# Design review: a minibinder against FrmB

The starting design is an 85-residue, three-helix minibinder modelled against S-formylglutathione hydrolase FrmB from Clostridium.

Target sequence: MALIDCNFHSYVLNTKVNVRVVIPTLFDMNKYEKTLDEVYPIKKFKTLYLLHGMFDDYSCWTRHSNVERYAEEKDLALVMTSVQNSFYVDTEYGHNYYTFITEELPRFVRMTFPLSDKKEDNFIGGLSMGGYGALMIALRNPDKFAAAVCLSGAVDALESVDFSNEPPFIKLKAMFGENPEKVNPYKIYSLIENLTKNGLKLPGIYQAIGTEDFLYESNVRFKKYLEEKGISSTYEEGPGGHEWDFWDTYIKKAIEWLNL

Starting binder sequence: SKDDEKADKAIEKLKEMVEKMKKRVEELENSDDDSDDYEERLERMKEKLKEAEESVKWFEENGKEKYGKNLARQVVLFALFNFAN

In silico complex, binder last:
Amino acid sequence: MALIDCNFHSYVLNTKVNVRVVIPTLFDMNKYEKTLDEVYPIKKFKTLYLLHGMFDDYSCWTRHSNVERYAEEKDLALVMTSVQNSFYVDTEYGHNYYTFITEELPRFVRMTFPLSDKKEDNFIGGLSMGGYGALMIALRNPDKFAAAVCLSGAVDALESVDFSNEPPFIKLKAMFGENPEKVNPYKIYSLIENLTKNGLKLPGIYQAIGTEDFLYESNVRFKKYLEEKGISSTYEEGPGGHEWDFWDTYIKKAIEWLNL
Amino acid sequence: SKDDEKADKAIEKLKEMVEKMKKRVEELENSDDDSDDYEERLERMKEKLKEAEESVKWFEENGKEKYGKNLARQVVLFALFNFAN
């Protein structure tokens, strides 16, 4: 496999950004009769955009998990970048991270690396804030992503936003300004309601949550909502908290679940 | 009620997170850290701990009146924006 660290000047963000890319090679070391053309095929790879949580960056998935190996075993490319604590939205007073992730990043990586631009070859996934981001982005772009992977997702993060001057929510004012209506385009439940009301096909959804995770109840609520709407999805739960041991275990399962 | 049980559970999880933060502050206070930014880092951690403790107390005293059946959800959002990924 190739592990590639890029730094480029983002036009959308008007700053230097880091992108980590994994390009798989033929993994199976027990098949000894490989030519160099077989090890390095001329093809476009299926791609998982893999999103980090709050207080983290582009490096977390490779630092704290075995996702490189899991992706290589499935001939899957990975794309990982940093959005700070933006919740993957375009902010009122900050950077346009939603536009960066959905418009600029795919253009840059597809120009630079042999990555497929077909919907069926593109997936998005993440943990916590990144689990929310993966769902939100896939639901807003059903023509660009075949599936979303939501691990320990902050699915309710923007649903019941309090714009009062209470300390917990002052940060949301910095993101969305004084207009709470700016949050509405990013609300998960509203996105699903709109897709179903308009008869549009949803991306595949893989959801996993630890039974000891503080987000457990919100994830169970989201699962029940999907069931009530008759939306087919895969839901898994198991022992664990909001922690990398859980995310390592379930990103492997999620990659196995993807239609590769 | 079911909503009260959810709120109590959410607040208890938040208290566990605050207790972990308190232990990390104590570890830094008792460390042999001689880096140039030690005092600044300690003061930032103490300030965050104080704010978290005050927020827990606020939720316990006022949260039900302000949020009603949605208190658990608001406590979870607070934890997300201050402690978790």
């Amino acid at each position: 496999m190739a592990l590639i660290d890029c730094n480029f000047h983002s036009y959308v963000l008007n700053t230097k950004v880091n992108v980590r890319v994994v390009i798989p090679t033929l993994f199976d070391m027990n098949k000894y009769e490989k030519t160099l053309d077989e090890v390095y095929p001329i093809k476009k790879f299926k791609t998982l955009y893999l999103l980090h949580g709050m207080f983290d960056d582009y490096s977390c998935w490779t630092r704290h998990s075995n996702v490189e190996r899991y992706a290589e075993e499935k001939d899957l490319a990975l794309v990982m970048t940093s959005v700070q604590n933006s919740f993957y939205v375009d902010t009122e007073y900050g950077h346009n991270y939603y536009t960066f992730i959905t418009e600029e990043l795919p253009r840059f990586v597809r120009m630079t690396f042999p990555l497929s631009d077909k919907k069926e070859d593109n997936f998005i996934g993440g943990l916590s804030m990144g689990g929310y981001g993966a769902l939100m982005i896939a639901l807003r772009n059903p023509d660009k992503f075949a599936a979303a992977v939501c691990l320990s997702g902050a699915v309710d993060a923007l649903e019941s936003v309090d714009f009062s001057n209470e300390p917990p929510f002052i940060k949301l004012k910095a993101m969305f300004g004084e207009n709470p209506e700016k949050v509405n385009p990013y609300k998960i439940y509203s996105l699903i309601e709109n897709l179903t009301k308009n008869g549009l096909k949803l991306p595949g959804i893989y959801q996993a949550i630890g039974t000891e995770d503080f987000l457990y109840e919100s994830n169970v609520r989201f699962k029940k909502y999907l069931e009530e709407k008759g939306i087919s999805s895969t839901y898994e739960e198991g022992p664990g908290g909001h922690e990398w041991d859980f995310w390592d275990t379930y990103i492997k399962k999620a990659i196995e679940w993807l239609n590769l | 009620s079911k909503d009260d049980e959810k709120a109590d559970k959410a607040i208890e999880k938040l208290k566990e997170m605050v207790e972990k933060m308190k232990k990390r502050v104590e570890e830094l206070e008792n460390s042999d850290d001689d880096s140039d930014d030690y005092e600044e880092r300690l003061e930032r951690m103490k300030e965050k701990l104080k704010e978290a403790e005050e927020s827990v107390k606020w939720f316990e005293e006022n949260g039900k009146e302000k949020y009603g059946k949605n208190l658990a959800r608001q406590v979870v959002l607070f934890a997300l924006f201050n402690f978790a990924n």

Helix 3 supplies most of the interface. Its Leu77, Leu80 and Phe81 cover a hydrophobic surface that includes target Met54, Phe87, Ala157 and Phe214, and the terminal Asn85 reaches target Ser128. Helix 2 meets the target loop around Asp162 and Glu166, while helix 1 rests beside target Phe214.

All structures and outcomes here are computational predictions, untested by experiment. Each step mutates the working design, the highest-ranked binder up to that point.

## 1. Positions 66, 73 and 81

With tyrosine in place of Lys66, aspartate in place of Arg73 and glutamine in place of Phe81, the binder ranks far lower and the starting design stays. No reliable pose emerges. Salt bridges to target Asp156, Asp162 and Glu166 probably suffer, as does hydrophobic packing at binder position 81, but the effects cannot be separated.

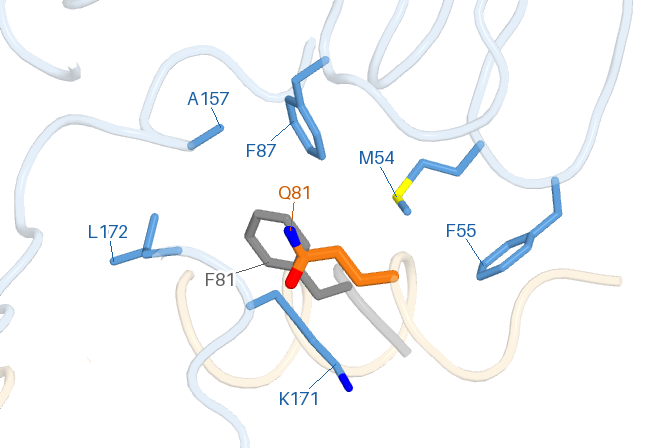
Glutamine (orange) in place of Phe81 (gray), with target Met54, Phe87 and Leu172 in blue. The close-ups each come from a single predicted structure, whose polar contacts are dashed; the text counts only contacts that most of the models share.

## 2. Position 80

Methionine in place of Leu80 is predicted to be neutral and is not kept. The longer, flexible chain reaches target Met54, Ser128 and Met129 but leaves Ala157, so broader contact brings no evident advantage.

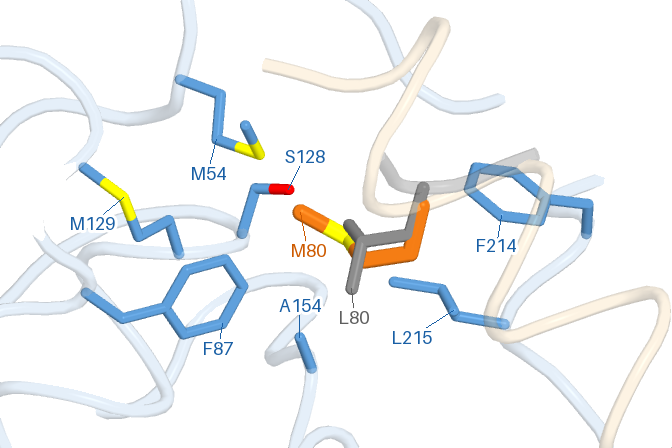
Methionine in place of Leu80, among target Met54, Phe87, Met129 and Phe214.

## 3. Positions 6, 74 and 85

Glutamate in place of Lys6, tyrosine in place of Gln74 and glutamine in place of Asn85 together rank higher, giving a new working design. Glu6, on helix 1, forms a salt bridge with target Arg221, where lysine only grazed Glu217. Tyr74 trades a hydrogen bond to the target's Ser160 backbone for packing across Ser160, Asp162 and Phe169. Gln85 preserves the terminal backbone bonds and adds a hydrogen bond to target Asp56. Any of these could contribute.

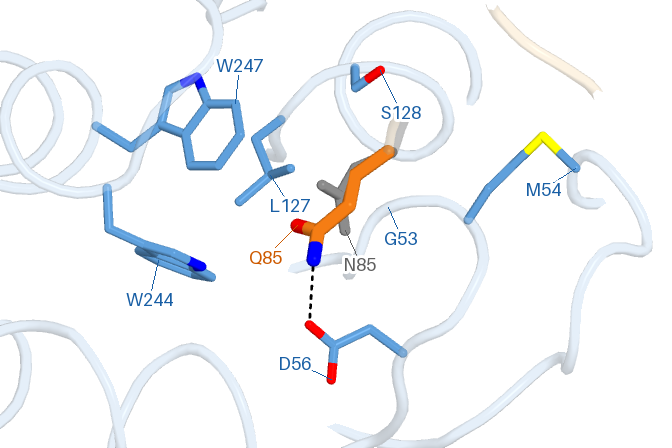
Glutamine in place of Asn85, near target Met54, Asp56, Ser128 and Trp247.

## 4. Positions 6, 59 and 77

Combining arginine in place of Glu6, tyrosine in place of Phe59 and histidine in place of Leu77 is predicted to be strongly deleterious. Arg6 finds another salt bridge, with target Glu217. However, Tyr59 on helix 2 loses phenylalanine's packing against target Pro168 and Phe169, and His77 sets a polar ring against target Ala157. Either could explain the drop.

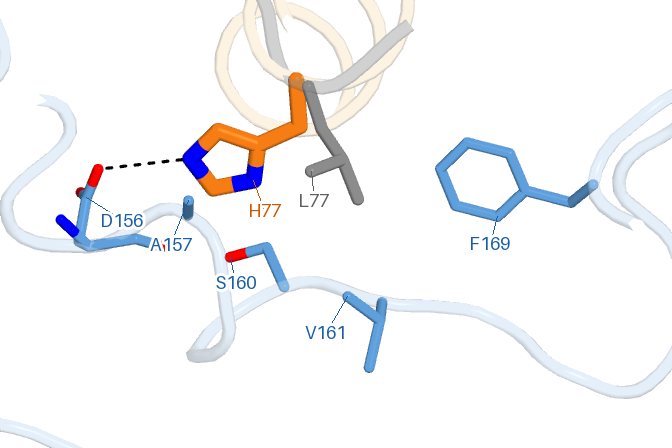
Histidine in place of Leu77, beside target Asp156, Ala157 and Ser160.

## 5. Position 81

Isoleucine in place of Phe81 is predicted to be beneficial and joins the working design. It still touches target Met54, Phe87 and Leu172, without the ring's reach to Met175 and Phe176. The smaller, branched side chain may fit this hydrophobic patch more comfortably.

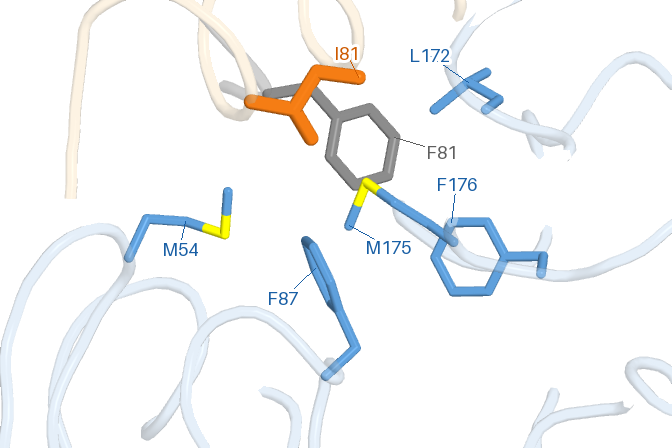
Isoleucine in place of Phe81, with target Met54, Phe87, Leu172, Met175 and Phe176.

## 6. Positions 6, 67 and 85

This step puts serine in place of Glu6, phenylalanine in place of Tyr67 and phenylalanine in place of Gln85, and ranks far lower. The binder cannot be placed with confidence. Each mutation removes a polar group that bonded to the target, at Arg221, Asp162 and Asp56 respectively, which plausibly accounts for the loss.

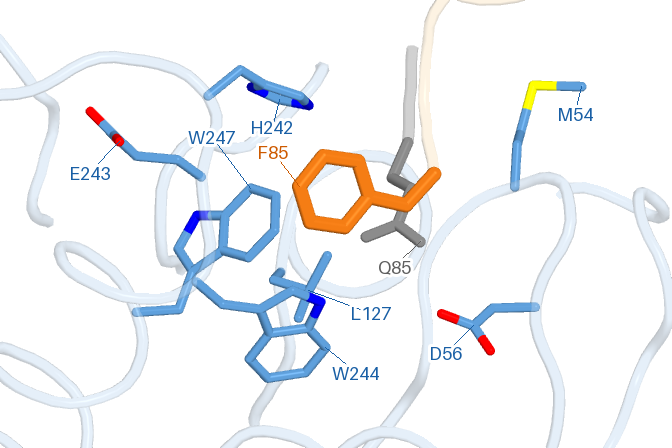
Phenylalanine in place of Gln85, with target Met54, Asp56, His242 and Trp247.

## 7. Position 51

Tyrosine in place of Glu51, on helix 2, leaves the ranking about level and is not adopted. Glutamate only brushes target Lys171, whereas tyrosine lies against it and hydrogen-bonds to the target's Pro167 backbone. The loss of binder Lys66's bond to target Ser164 may offset this.

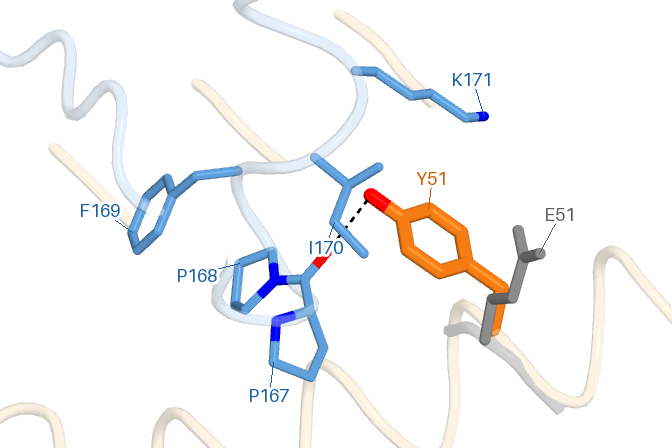
Tyrosine in place of Glu51, along target Pro167 to Lys171.

## 8. Positions 77, 80 and 85

The design ranks lower with valine in place of Leu77, phenylalanine in place of Leu80 and leucine in place of Gln85. Val77 falls short of target Val161 and Leu172, and Leu85 exchanges the terminal hydrogen bonds for contact with target Phe214. Phe80 touches more of the target, but binder Met17 and Ala79 lose target Phe214, suggesting a shift in seating.

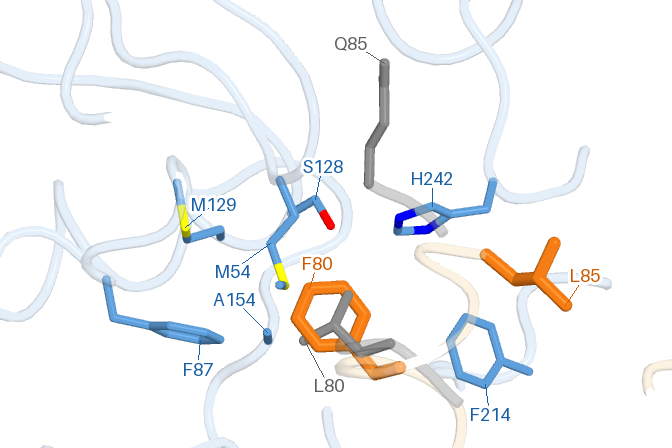
Phenylalanine in place of Leu80 and leucine in place of Gln85, with target Met54, Phe87, Ser128 and Phe214.

## 9. Position 13

Alanine in place of Lys13 is predicted to be neutral, so lysine stays. Contact between this helix 1 position and target Phe214 nearly disappears, which implies that it contributes little.

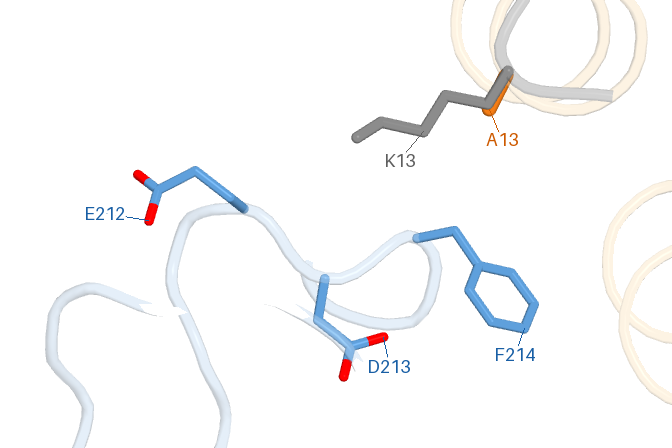
Alanine in place of Lys13, near target Glu212, Asp213 and Phe214.

## 10. Position 74

Leucine in place of Tyr74, on helix 3, is predicted to be deleterious. Leucine retains target Ser160 and Phe169 and gains Val161, but gives up Asp162. Binder Lys66 also loses its bonds to target Asp162 and Ser164, so the tyrosine may help seat this loop against the binder.

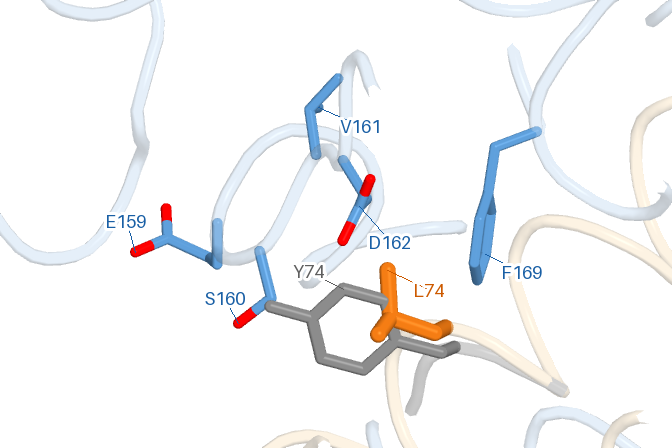
Leucine in place of Tyr74, with target Ser160, Val161, Asp162 and Phe169.

## 11. Positions 81, 82 and 85

A variant with phenylalanine in place of Ile81, histidine in place of Asn82 and phenylalanine in place of Gln85 ranks far lower. Phe81 reverses step 5, and His82 makes no lasting contact. Phe85 lies against target Phe214 and His242, abandoning the hydrogen bonds to Met54, Asp56, Ser128 and Met129, which is likely part of the cost.

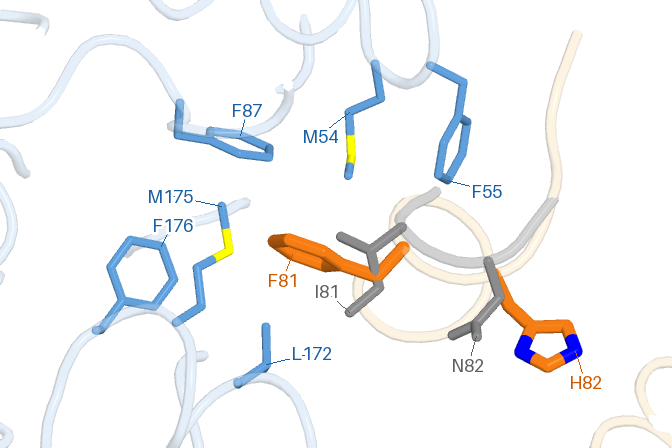
Phenylalanine in place of Ile81 and histidine in place of Asn82, with target Met54, Phe55, Phe87 and Leu172.

## 12. Positions 13, 21 and 76

Glutamine in place of Lys13, phenylalanine in place of Met21 and asparagine in place of Val76 are jointly predicted to be beneficial, and all enter the working design. Gln13 and Asn76 remain against target Phe214, with Asn76 also reaching target Leu215. Phe21, on helix 1, has no consistent target contact, like the methionine before it. These small differences do not clearly explain the gain.

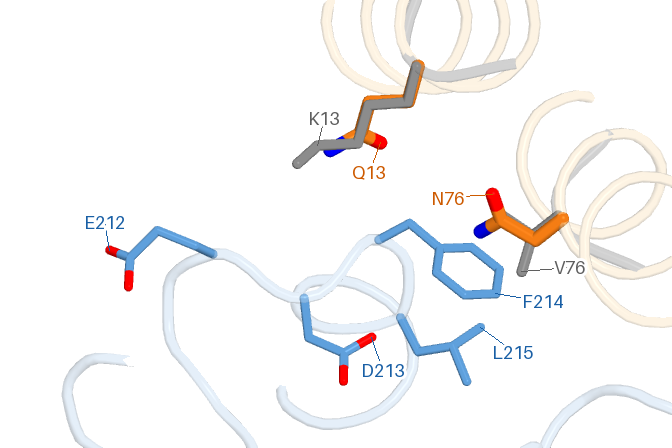
Asparagine in place of Val76 and glutamine in place of Lys13, around target Phe214 and Leu215.

## 13. Positions 73, 81 and 85

With alanine in place of Arg73, lysine in place of Ile81 and valine in place of Gln85, the binder ranks far lower. Its pose is uncertain. Likely liabilities include a charge facing target Met54, Phe87 and Leu172, the missing salt bridge to target Asp156, and a disturbed binder terminus.

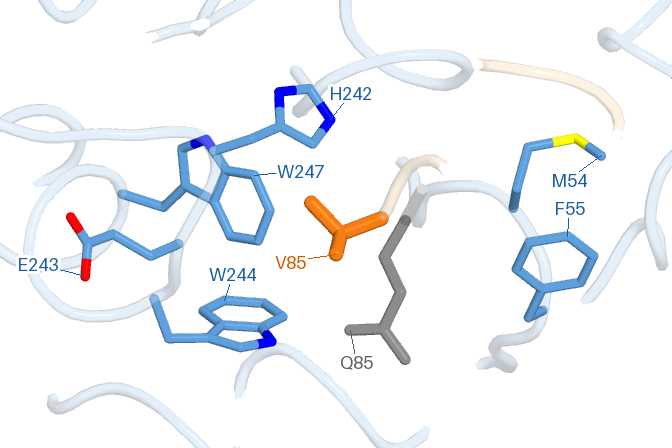
Valine in place of Gln85, overlaid on the earlier design's pose, with target Met54, His242 and Trp247.

## 14. Position 79

Putting lysine in place of Ala79 makes no real difference to the ranking, and alanine is retained. Both touch target Phe214, so this helix 3 position appears to have room for a long side chain without rewarding it.

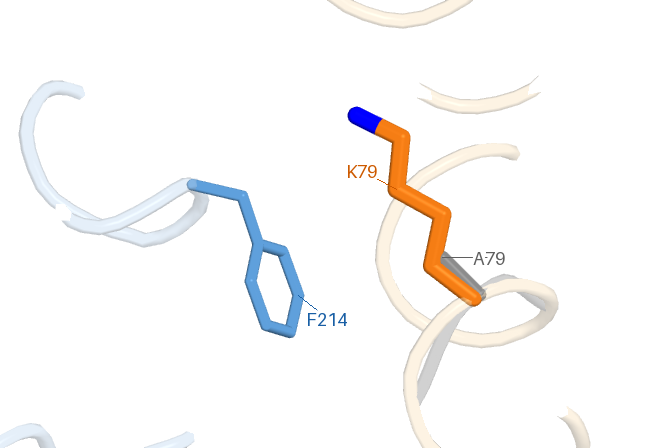
Lysine in place of Ala79, beside target Phe214.

## 15. Positions 77, 78 and 84

Isoleucine in place of Leu77, leucine in place of Phe78 and isoleucine in place of Ala84 are together predicted to be strongly deleterious. Ile77 gains target Phe87 but loses Val161 and Leu172, while Leu78 still meets target Pro168. Ile84 extends to target His242, and neighbouring binder Gln85 loses its backbone bond to target Met54. All three positions stay hydrophobic, so shape is the likely problem.

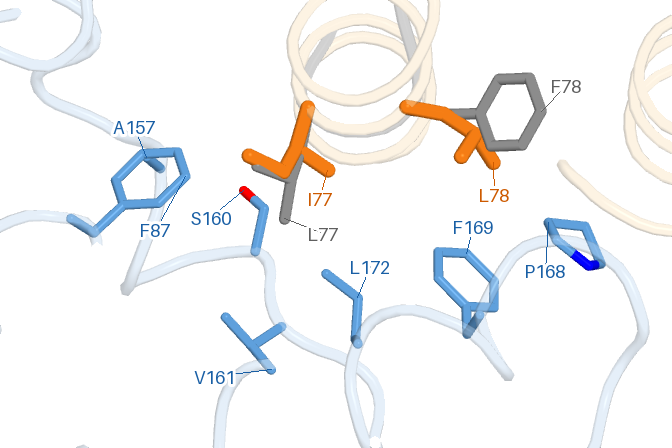
Isoleucine in place of Leu77 and leucine in place of Phe78, with target Phe87, Val161, Pro168 and Leu172.

## 16. Position 80

Phenylalanine in place of Leu80, now on its own, ranks lower. The ring adds contact with target Ser128, Met129 and Ala154, but binder Asn76 and Ala79 lose target Leu215 and Phe214 respectively. Since flexible methionine is tolerated here, the rigid ring may be nudging helix 3 out of place.

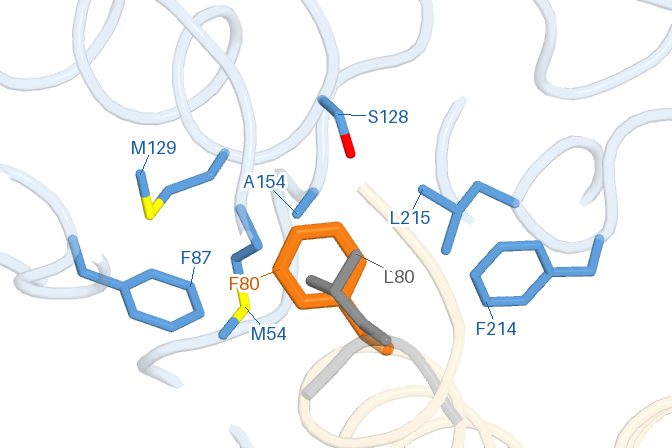
Phenylalanine in place of Leu80, among target Phe87, Ser128, Met129, Ala154 and Phe214.

## The resulting design

The working design from step 12 is the best overall and ranks far higher than the start, with a confidently predicted interface. It carries Glu6, Gln13, Phe21, Tyr74, Asn76, Ile81 and Gln85.

Final binder sequence: SKDDEEADKAIEQLKEMVEKFKKRVEELENSDDDSDDYEERLERMKEKLKEAEESVKWFEENGKEKYGKNLARYVNLFALINFAQ

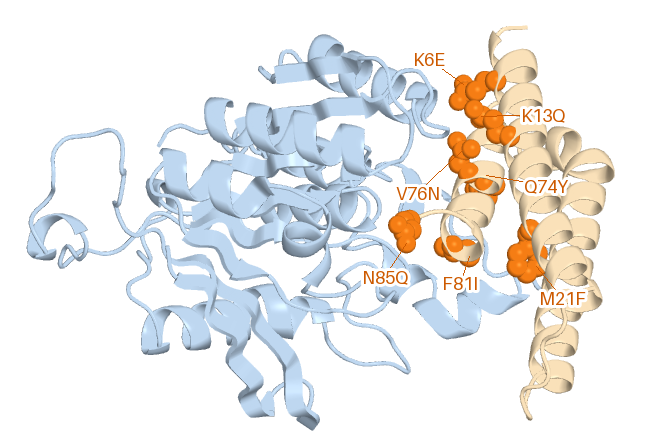
The final complex, with the target pale blue, the binder pale orange and side chains that differ from the start as orange spheres.

## What FrmB wants from a binder

The predictions favor medium-sized aliphatic side chains at the centre of the interface: binder Leu77, Leu80 and Ile81, against target Met54, Phe87, Ala157, Leu172 and Phe214. Single mutations show that phenylalanine ranks lower at both 80 and 81 despite touching more of the target. At binder position 74, facing the target's Ser160 to Phe169 stretch, tyrosine is preferred to leucine. Binder Trp58, Phe59 and Tyr67 add aromatic packing along the same stretch.

Around this core, the favored designs keep polar anchors: binder Gln85 with its backbone bonded to target Met54 and Ser128, and binder Glu6, Lys66 and Arg73 facing target Arg221, Asp162 and Asp156. Support for these comes only from combined mutations. Binder positions 13, 51 and 79 appear tolerant.

The predictions also argue against a hydrophobic residue at 85, a polar or charged one at 81, and replacing Leu77, although each of these changes is seen only alongside others.